Student: The target is the bacterial co-chaperonin GroES: MAVKLQPLADWVVAEQEEAITKTASGIYLPDKAAEKPKVAKVLATGPGKVGDDNERIPVSVKVGDRIVYKSYSTTELKIDGTEYILVKEEDILATVK

The starting antibody Fv is: VH: EVQLVQSGAEVKKPGSSVKVSCKASGYTSTIARVSWVRQAPGQGLEWMGEIGTPKGTTYYAQKFQGRVTITADESTSTAYMELSSLRSEDTAVYYCAREDLGILEGLYWGQGTLVTVSS VL: NFMLTQPHSVSESPGKTVTISCTRSSGDFRSYNVQWYQQRPGSAPTTVIYQDDERPSGVPDRFSGSIDSSSNSASLTISGLKTEDEADYYCQSTANSTSLRVFGGGTKLTVL

Computed backbone of the complex, before any changes:
Amino acid sequence: MAVKLQPLADWVVAEQEEAITKTASGIYLPDKAAEKPKVAKVLATGPGKVGDDNERIPVSVKVGDRIVYKSYSTTELKIDGTEYILVKEEDILATVK
Amino acid sequence: EVQLVQSGAEVKKPGSSVKVSCKASGYTSTIARVSWVRQAPGQGLEWMGEIGTPKGTTYYAQKFQGRVTITADESTSTAYMELSSLRSEDTAVYYCAREDLGILEGLYWGQGTLVTVSS
Amino acid sequence: NFMLTQPHSVSESPGKTVTISCTRSSGDFRSYNVQWYQQRPGSAPTTVIYQDDERPSGVPDRFSGSIDSSSNSASLTISGLKTEDEADYYCQSTANSTSLRVFGGGTKLTVL
């Protein structure tokens, strides 16, 4: 059974879908492809921040969303060979619709 | 349009293995997820596992952990599902279902592969 | 983990509207995407709703999806029912890395 991360507050756990450095034909993309915004699939969301009125402000993304995020703002973890990221809601730029 | 074509029907004996292929054609993204879902006769849909490409990360339903192996060959846009130690209750139609980054319309489903396990 | 519960069957007349429910046993549905699949007899499933309420290209706008937080349920609504809508309908959601896709039991829609 896989280990589960339950993020706190407005953190989100996601599986990084790395920028492609290699096409389906095996040809490497230019190094500048690594500067693209990163995409990840959301696996868990925190309950949200506690706001000024002591009420929780739910995280705006959902488990199952693909998100575009600021890669330099994340914490990366590797658990049992699987790479995860933790990213705060504020560093999520968009959901992929 | 993305099209998924699966390998043909198979008849297997108990205790053997089966490997089903799922080839994507048409416009596809190199970043994709391929799920395998089976349906026993007269039953509902049952998720078996998923692979994310090109990274190759795999997820398996607990029920199938240890018996199922999901792989992908990015050069041919083909995913594979191998189920070992077959039993009669593994008789089902096996579907692949693919979700592409940048082609956002949920899962596209293959035509299904009937696997019959009989003595 | 969790279950998705659907009615076993629903029926309605052509031209009318039907709603198929999908209740999540645990976890707030507002935090999880729901998808809906149509499966006609003898055919593979096809996606009719993804990300709660989005329609793939080619799916008529008479198909719609919604989530009701008070009942912790998702709904597929089909208006202007046609005989070709007669099929099995499955909801699907997610939980964790060993249950990335959990399907409801399916609902048989009969168009009388």
């Amino acid at each position: 059974m896989a280990v589960k991360l339950q993020p706190l507050a407005d953190w989100v756990v996601a599986e990084q879908e790395e920028a492609i450095t290699k096409t389906a034909s095996g040809i490497y993309l230019p190094d500048k492809a690594a500067e693209k915004p990163k995409v990840a699939k959301v696996l868990a969301t925190g309950p949200g921040k506690v706001g000024d009125d002591n009420e929780r402000i739910p995280v705006s993304v959902k488990v199952g969303d693909r998100i575009v995020y600021k890669s330099y703002s994340t914490t990366e973890l590797k658990i049992d060979g699987t790479e995860y990221i933790l990213v705060k809601e504020e560093d999520i730029l968009a959901t992929v619709k | 349009e993305v099209q998924l074509v699966q390998s043909g029907a198979e008849v297997k004996k108990p205790g053997s293995s089966v490997k089903v292929s799922c080839k994507a054609s048409g416009y596809t993204s190199t970043i994709a997820r391929v799920s395998w879902v089976r349906q026993a006769p007269g039953q509902g849909l049952e998720w078996m596992g998923e692979i994310g490409t090109p990274k190759g990360t795999t997820y398996y339903a607990q029920k199938f952990q240890g018996r199922v192996t999901i792989t992908a060959d990015e050069s041919t846009s083909t995913a594979y599902m191998e189920l070992s130690s077959l039993r009669s209750e593994d008789t089902a139609v096996y579907y692949c279902a693919r979700e592409d980054l940048g082609i956002l319309e949920g899962l596209y489903w293959g035509q299904g592969t009937l696997v019959t396990v009989s003595s | 983990n969790f279950m998705l519960t659907q009615p076993h069957s629903v029926s309605e007349s052509p031209g009318k509207t039907v709603t198929i429910s999908c209740t999540r046993s645990s976890g707030d549905f507002r935090s999880y995407n729901v998808q809906w699949y149509q499966q006609r007899p003898g055919s593979a499933p096809t996606t009719v709703i993804y990300q709660d309420d989005e329609r793939p290209s080619g799916v008529p706008d008479r198909f719609s999806g919604s989530i009701d937080s008070s009942s912790n349920s998702a709904s597929l609504t089909i208006s202007g029912l046609k005989t070709e809508d007669e099929a099995d309908y499955y909801c699907q959601s997610t939980a964790n890395s060993t249950s990335l896709r959990v399907f409801g039991g399916g609902t048989k829609l009969t168009v009388l």

How does it sit?

Tutor: Every structure and binding outcome here comes from computational prediction, not measurement. Numbering is sequential along each chain; binder residues carry VH or VL, and the rest are the target's.

VH meets charged side chains: VH R33 forms salt bridges with E15 and E17, and VH E99 with R66. In CDR-L1, VL S31 and VL N33 hydrogen-bond backbone to backbone with V63. Nearby, VL D52 pairs with K62, while CDR-L3 reaches V63 and K4.

Student: Call the best design so far the parent. Would VL F29Y/R30Q likely compromise its hold on the target?

Tutor: Unlikely; the predicted hold stays about the same. Both CDR-L1 positions only graze K62 beforehand. VL Y29 gains a backbone hydrogen bond to K62 and VL Q30 rests against P58, but these contacts apparently add little. The parent stays.

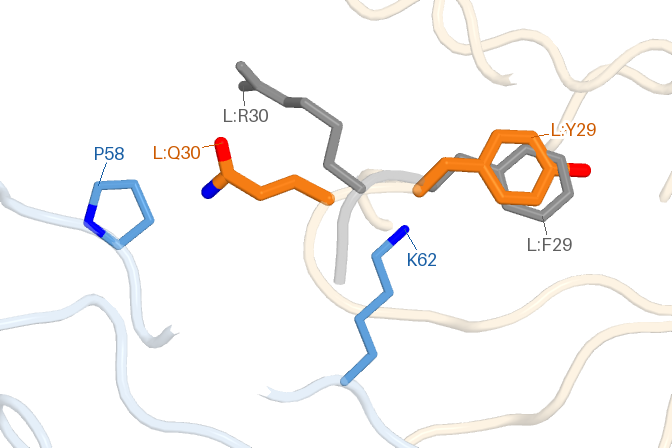
VL F29Y/R30Q near P58 and K62, with old side chains gray, new ones orange and target residues blue. In every panel, a dashed line is a polar contact in that particular model; the text counts only contacts that most of the models share.

Student: Where does VH L101Y with VL T94Y stand relative to the parent?

Tutor: Far ahead in predicted binding, so both changes carry forward. In CDR-H3, VH Y101 lies against V39, R66 and V96, as the leucine does. In CDR-L3, VL Y94 keeps V63 and adds G64. VL S97 also gains a hydrogen bond to the L5 backbone. Broad rings may cover these surfaces better, though neither change can take the credit alone.

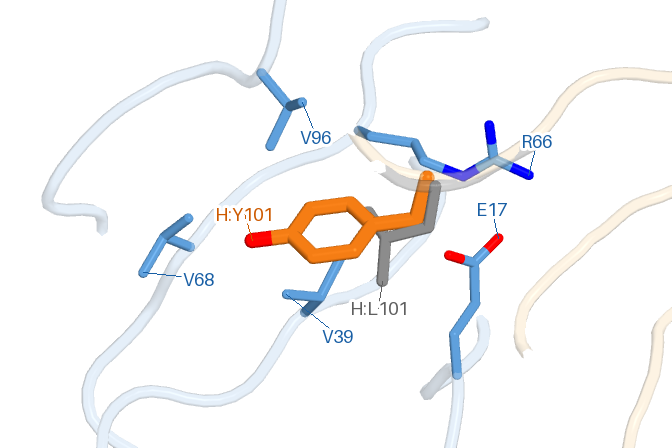
VH L101Y among target E17, V39, R66, V68 and V96.

Student: Would VH R33Y with VL S97V be worth keeping?

Tutor: No, predicted binding declines. In CDR-H1, VH Y33 hydrogen-bonds to E17 but gives up the arginine's salt bridges to E15 and E17. VL V97 touches L5 but lacks the hydroxyl to bond to its backbone. Either loss could be responsible.

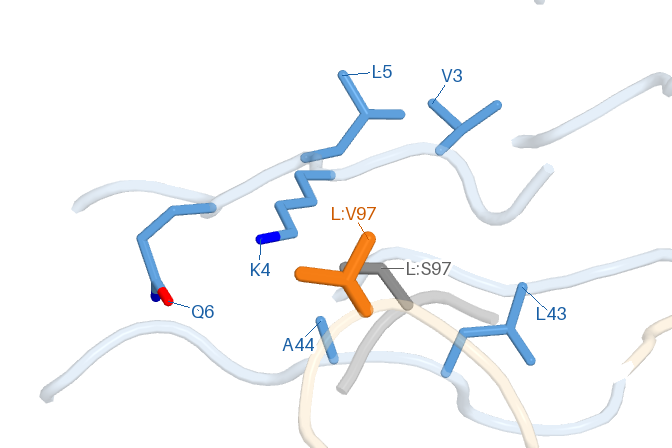
VL S97V beside target K4, L5 and L43.

Student: Describe the change in predicted affinity from VL N33P/S97V.

Tutor: It falls sharply, and no reliable pose emerges. VL N33 in the parent bonds to both the V63 backbone and D65. Proline has no backbone NH or polar side chain and restricts the loop's shape, so it plausibly disrupts that pairing, though the valine may contribute.

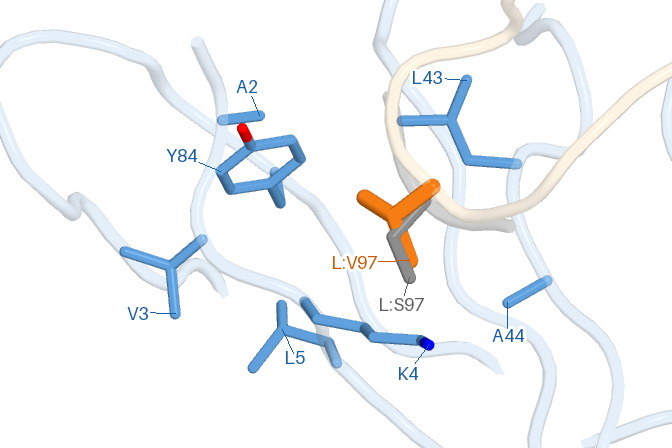
VL S97V with target K4, L5, L43 and Y84.

Student: Is binding impaired by VL N33I alone?

Tutor: Yes, it is predicted to be. Isoleucine keeps the backbone bond to V63 and the contacts with K62 and G64, but cannot hydrogen-bond to D65. The bond from VL N96 to Q6 also disappears. This suggests that the spot beside D65 needs a polar partner.

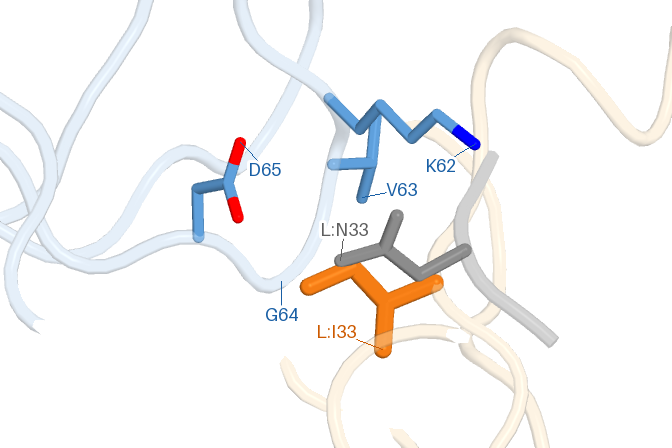
VL N33I against target K62, V63, G64 and D65.

Student: Does VL Y94F/S97M undermine what the parent does well?

Tutor: No, it builds on it, improving predicted binding, and becomes the parent. VL F94 still covers V63 and G64 without the hydroxyl. VL M97 keeps the backbone bond to L43 and trades serine's bond to L5 for packing against L5, V13, L43, A44 and Y84. A flexible, nonpolar side chain seems suited to that hydrophobic patch, although the two changes are not separated.

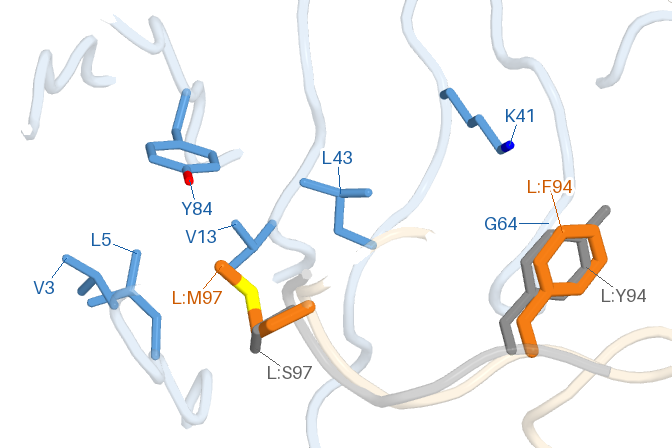
VL Y94F/S97M with target L5, V13, L43, G64 and Y84.

Student: Would VH Y101L with VL M97S likely compromise the hold?

Tutor: Yes, the predicted hold loosens. VH L101 now reaches only V39, losing R66 and V96. VL S97 touches K4 and keeps the L43 backbone bond but leaves the hydrophobic patch uncovered. Reduced packing at either site could explain it.

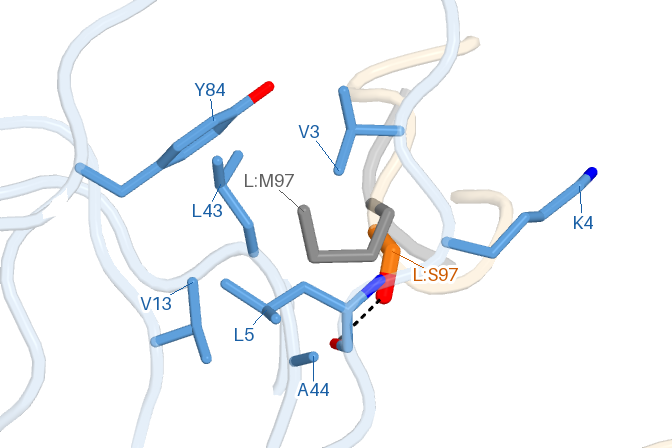
VL M97S beside target K4, L5, V13, L43 and Y84.

Student: Where does VH P54N with VL M97S stand?

Tutor: Behind the parent in the predictions. In CDR-H2, VH P54 rests on E18 and A19, whereas asparagine only skims Q16, E17 and E18, and neighbouring VH K55 loses its bond to the Q16 backbone. The methionine's packing goes again. Two setbacks sharing VL M97S point toward methionine mattering, without isolating it.

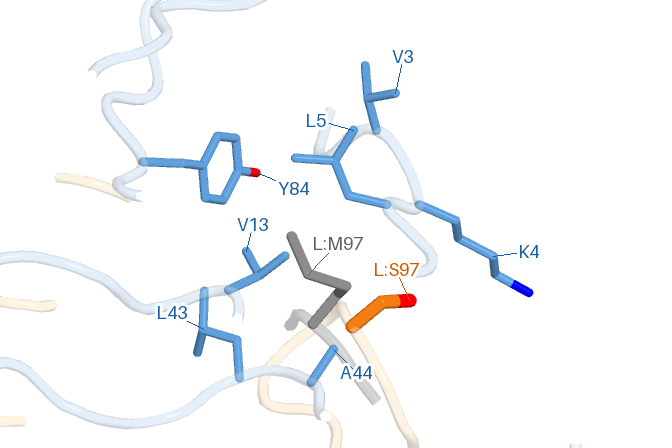
VL M97S facing target V13, L43, A44 and Y84.

Student: If VH R33Y/K55A were adopted, would it be worth keeping?

Tutor: No, modelled binding declines. VH Y33 lies against E17, K41 and R66 and hydrogen-bonds to E17, but both salt bridges vanish. VH A55 cannot bond to the Q16 backbone. Both trials with VH R33Y fall behind, hinting that pairing with the glutamates outweighs the arginine's closeness to positive K41 and R66.

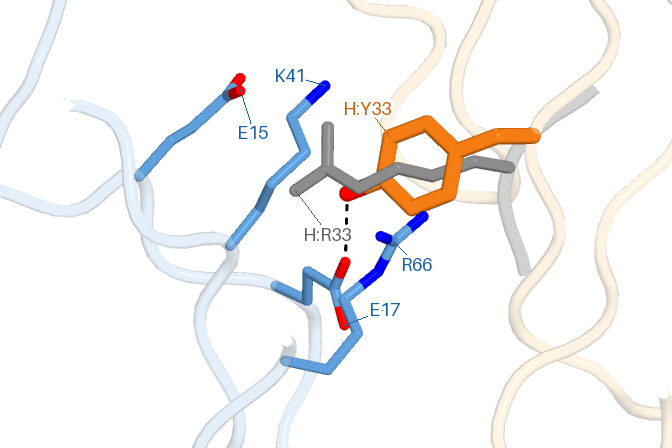
VH R33Y among target E15, E17, K41 and R66.

Student: What happens to predicted affinity with VL Y32F/N33I?

Tutor: It falls steeply. VL F32 still touches V63 but loses a backbone bond to K62, VL I33 again forfeits the D65 bond, and VL F94 slips off V63. The drop is larger than with VL N33I alone, so the tyrosine's hydroxyl may matter, but the parents differ too.

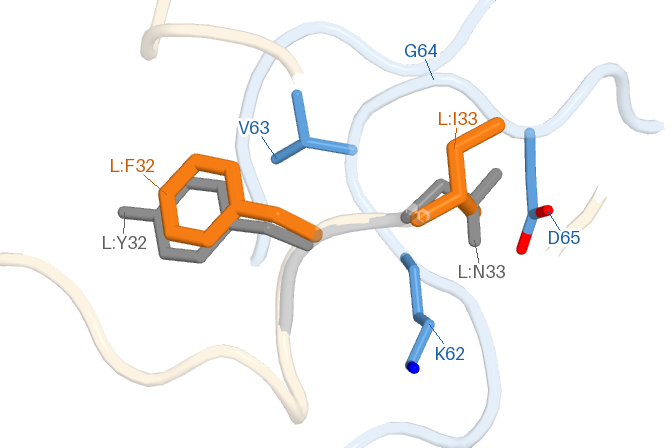
VL Y32F/N33I along target K62, V63, G64 and D65.

Student: Is binding impaired by VL S99G?

Tutor: Not at all; predicted binding is enhanced, and this becomes the parent. Direct contacts do not explain it: serine only brushes K41, and glycine L43. Elsewhere, VL N96 regains its bond to Q6 and VL N33 its contact with K62, while two CDR-L1 backbone bonds to K62 go. Glycine's backbone freedom may let CDR-L3 settle more comfortably.

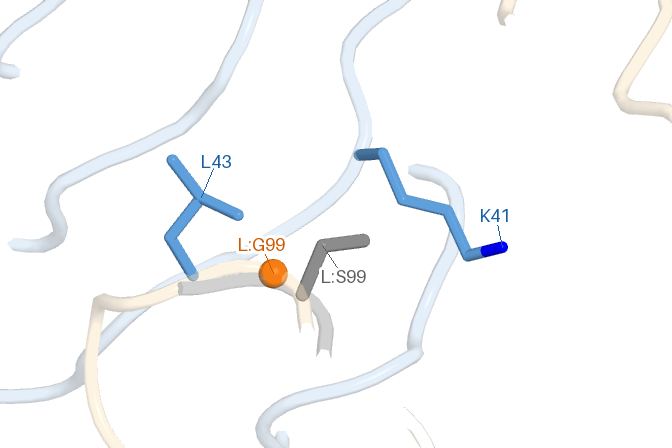
VL S99G near target K41 and L43.

Student: Does VH K55N/E99I undermine what the parent does well?

Tutor: Yes, severely by prediction, leaving no dependable pose. In the parent, VH K55 pairs with E83 and bonds to the Q16 backbone, while VH E99 forms salt bridges with K41 and R66. Neutral replacements cannot supply those charge pairs, which probably explains the loss.

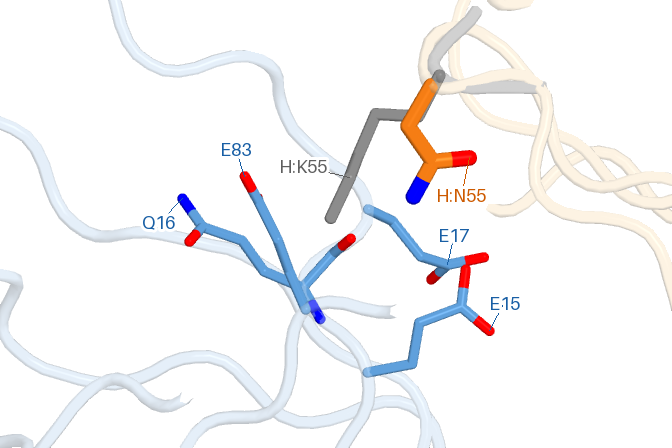
VH K55N laid onto the parent's pose, near target E15, Q16, E17 and E83.

Student: Would VL F94Q/M97W likely compromise the hold?

Tutor: Yes, a weaker hold is expected. VL Q94 hardly reaches V63 and G64, which the ring covers. VL W97 keeps most of methionine's contacts but misses A44, and VH K55 loses its salt bridge to E83. The missing ring, tryptophan's rigid bulk or both may be the cause.

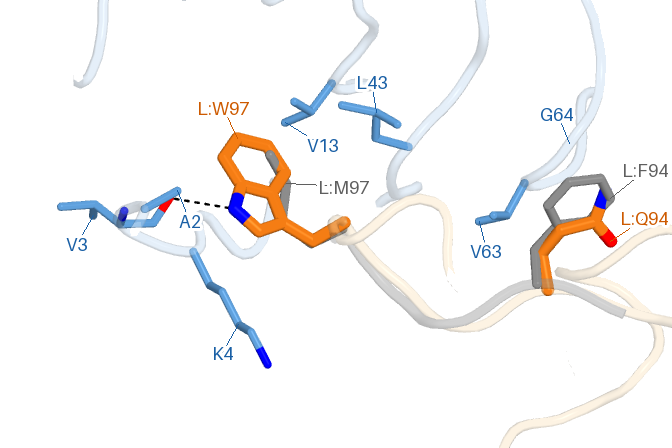
VL F94Q/M97W with target K4, V13, L43, V63 and G64.

Student: Where does VL S31I/D52Y stand relative to the parent?

Tutor: Far behind in predicted binding, with its placement uncertain. In CDR-L2, tyrosine removes the charge that VL D52 offers K62. Branched isoleucine might also disturb the backbone pairing of VL S31 with V63. Both explanations are inferred from the parent's contacts.

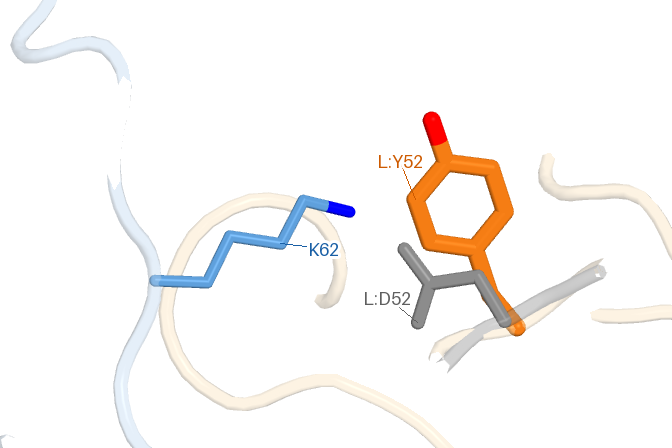
VL D52Y laid onto the parent's pose, beside target K62.

Student: Would VH E99Y with VL M97G be worth keeping?

Tutor: No, computed binding declines greatly, and the pose cannot be trusted. Tyrosine lacks the negative charge that suits K41 and R66, and glycine has no side chain for the hydrophobic patch. The design probably loses two anchors at once.

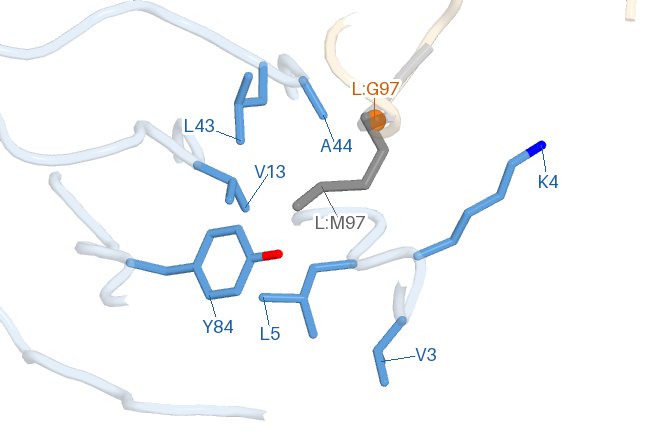
VL M97G beside target L5, V13, L43, A44 and Y84.

Student: Describe the change in predicted affinity from VL Y32L.

Tutor: It falls a long way. Leucine still touches V63, so the local contact does not explain it. However, VL M97 loses V13 and Y84 while picking up Q6, and VL N96 loses its bond to Q6. The tyrosine may help hold CDR-L3 in position.

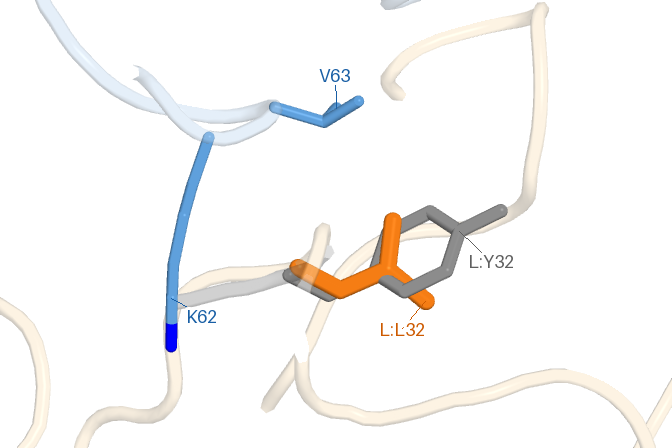
VL Y32L next to target K62 and V63.

Student: Which design is best overall?

Tutor: The one carrying VH L101Y and VL T94F/S97M/S99G. It ranks far above the start in predicted binding, with a confidently modelled interface.

Its sequence is: VH: EVQLVQSGAEVKKPGSSVKVSCKASGYTSTIARVSWVRQAPGQGLEWMGEIGTPKGTTYYAQKFQGRVTITADESTSTAYMELSSLRSEDTAVYYCAREDYGILEGLYWGQGTLVTVSS VL: NFMLTQPHSVSESPGKTVTISCTRSSGDFRSYNVQWYQQRPGSAPTTVIYQDDERPSGVPDRFSGSIDSSSNSASLTISGLKTEDEADYYCQSFANMTGLRVFGGGTKLTVL

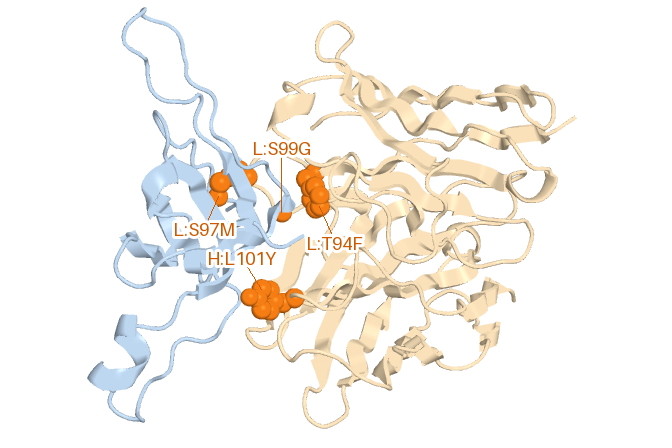
The final complex, with the target pale blue, the binder pale orange and side chains differing from the start as orange spheres.

Student: What does this target want from a binder?

Tutor: The predictions favor complementary charges: positive VH R33 for E15 and E17, positive VH K55 for E83, negative VH E99 for K41 and R66, and negative VL D52 for K62. Along the stretch from K62 to D65, they favor backbone pairing through VL S31 and VL N33, that asparagine's bond to D65, and VL Y32 against V63.

For packing, they favor aromatic VH Y101 over V39, R66 and V96, aromatic VL F94 over V63 and G64, and flexible, nonpolar VL M97 in the patch around V13, L43 and Y84, with VL G99 in the same loop.

They disfavor neutralizing the charge pairs, shrinking the packing residues, or replacing VL Y32 or VL N33 with aliphatic side chains. The evidence is most direct at VL positions 32, 33 and 99, each changed alone; the rest depends on paired changes.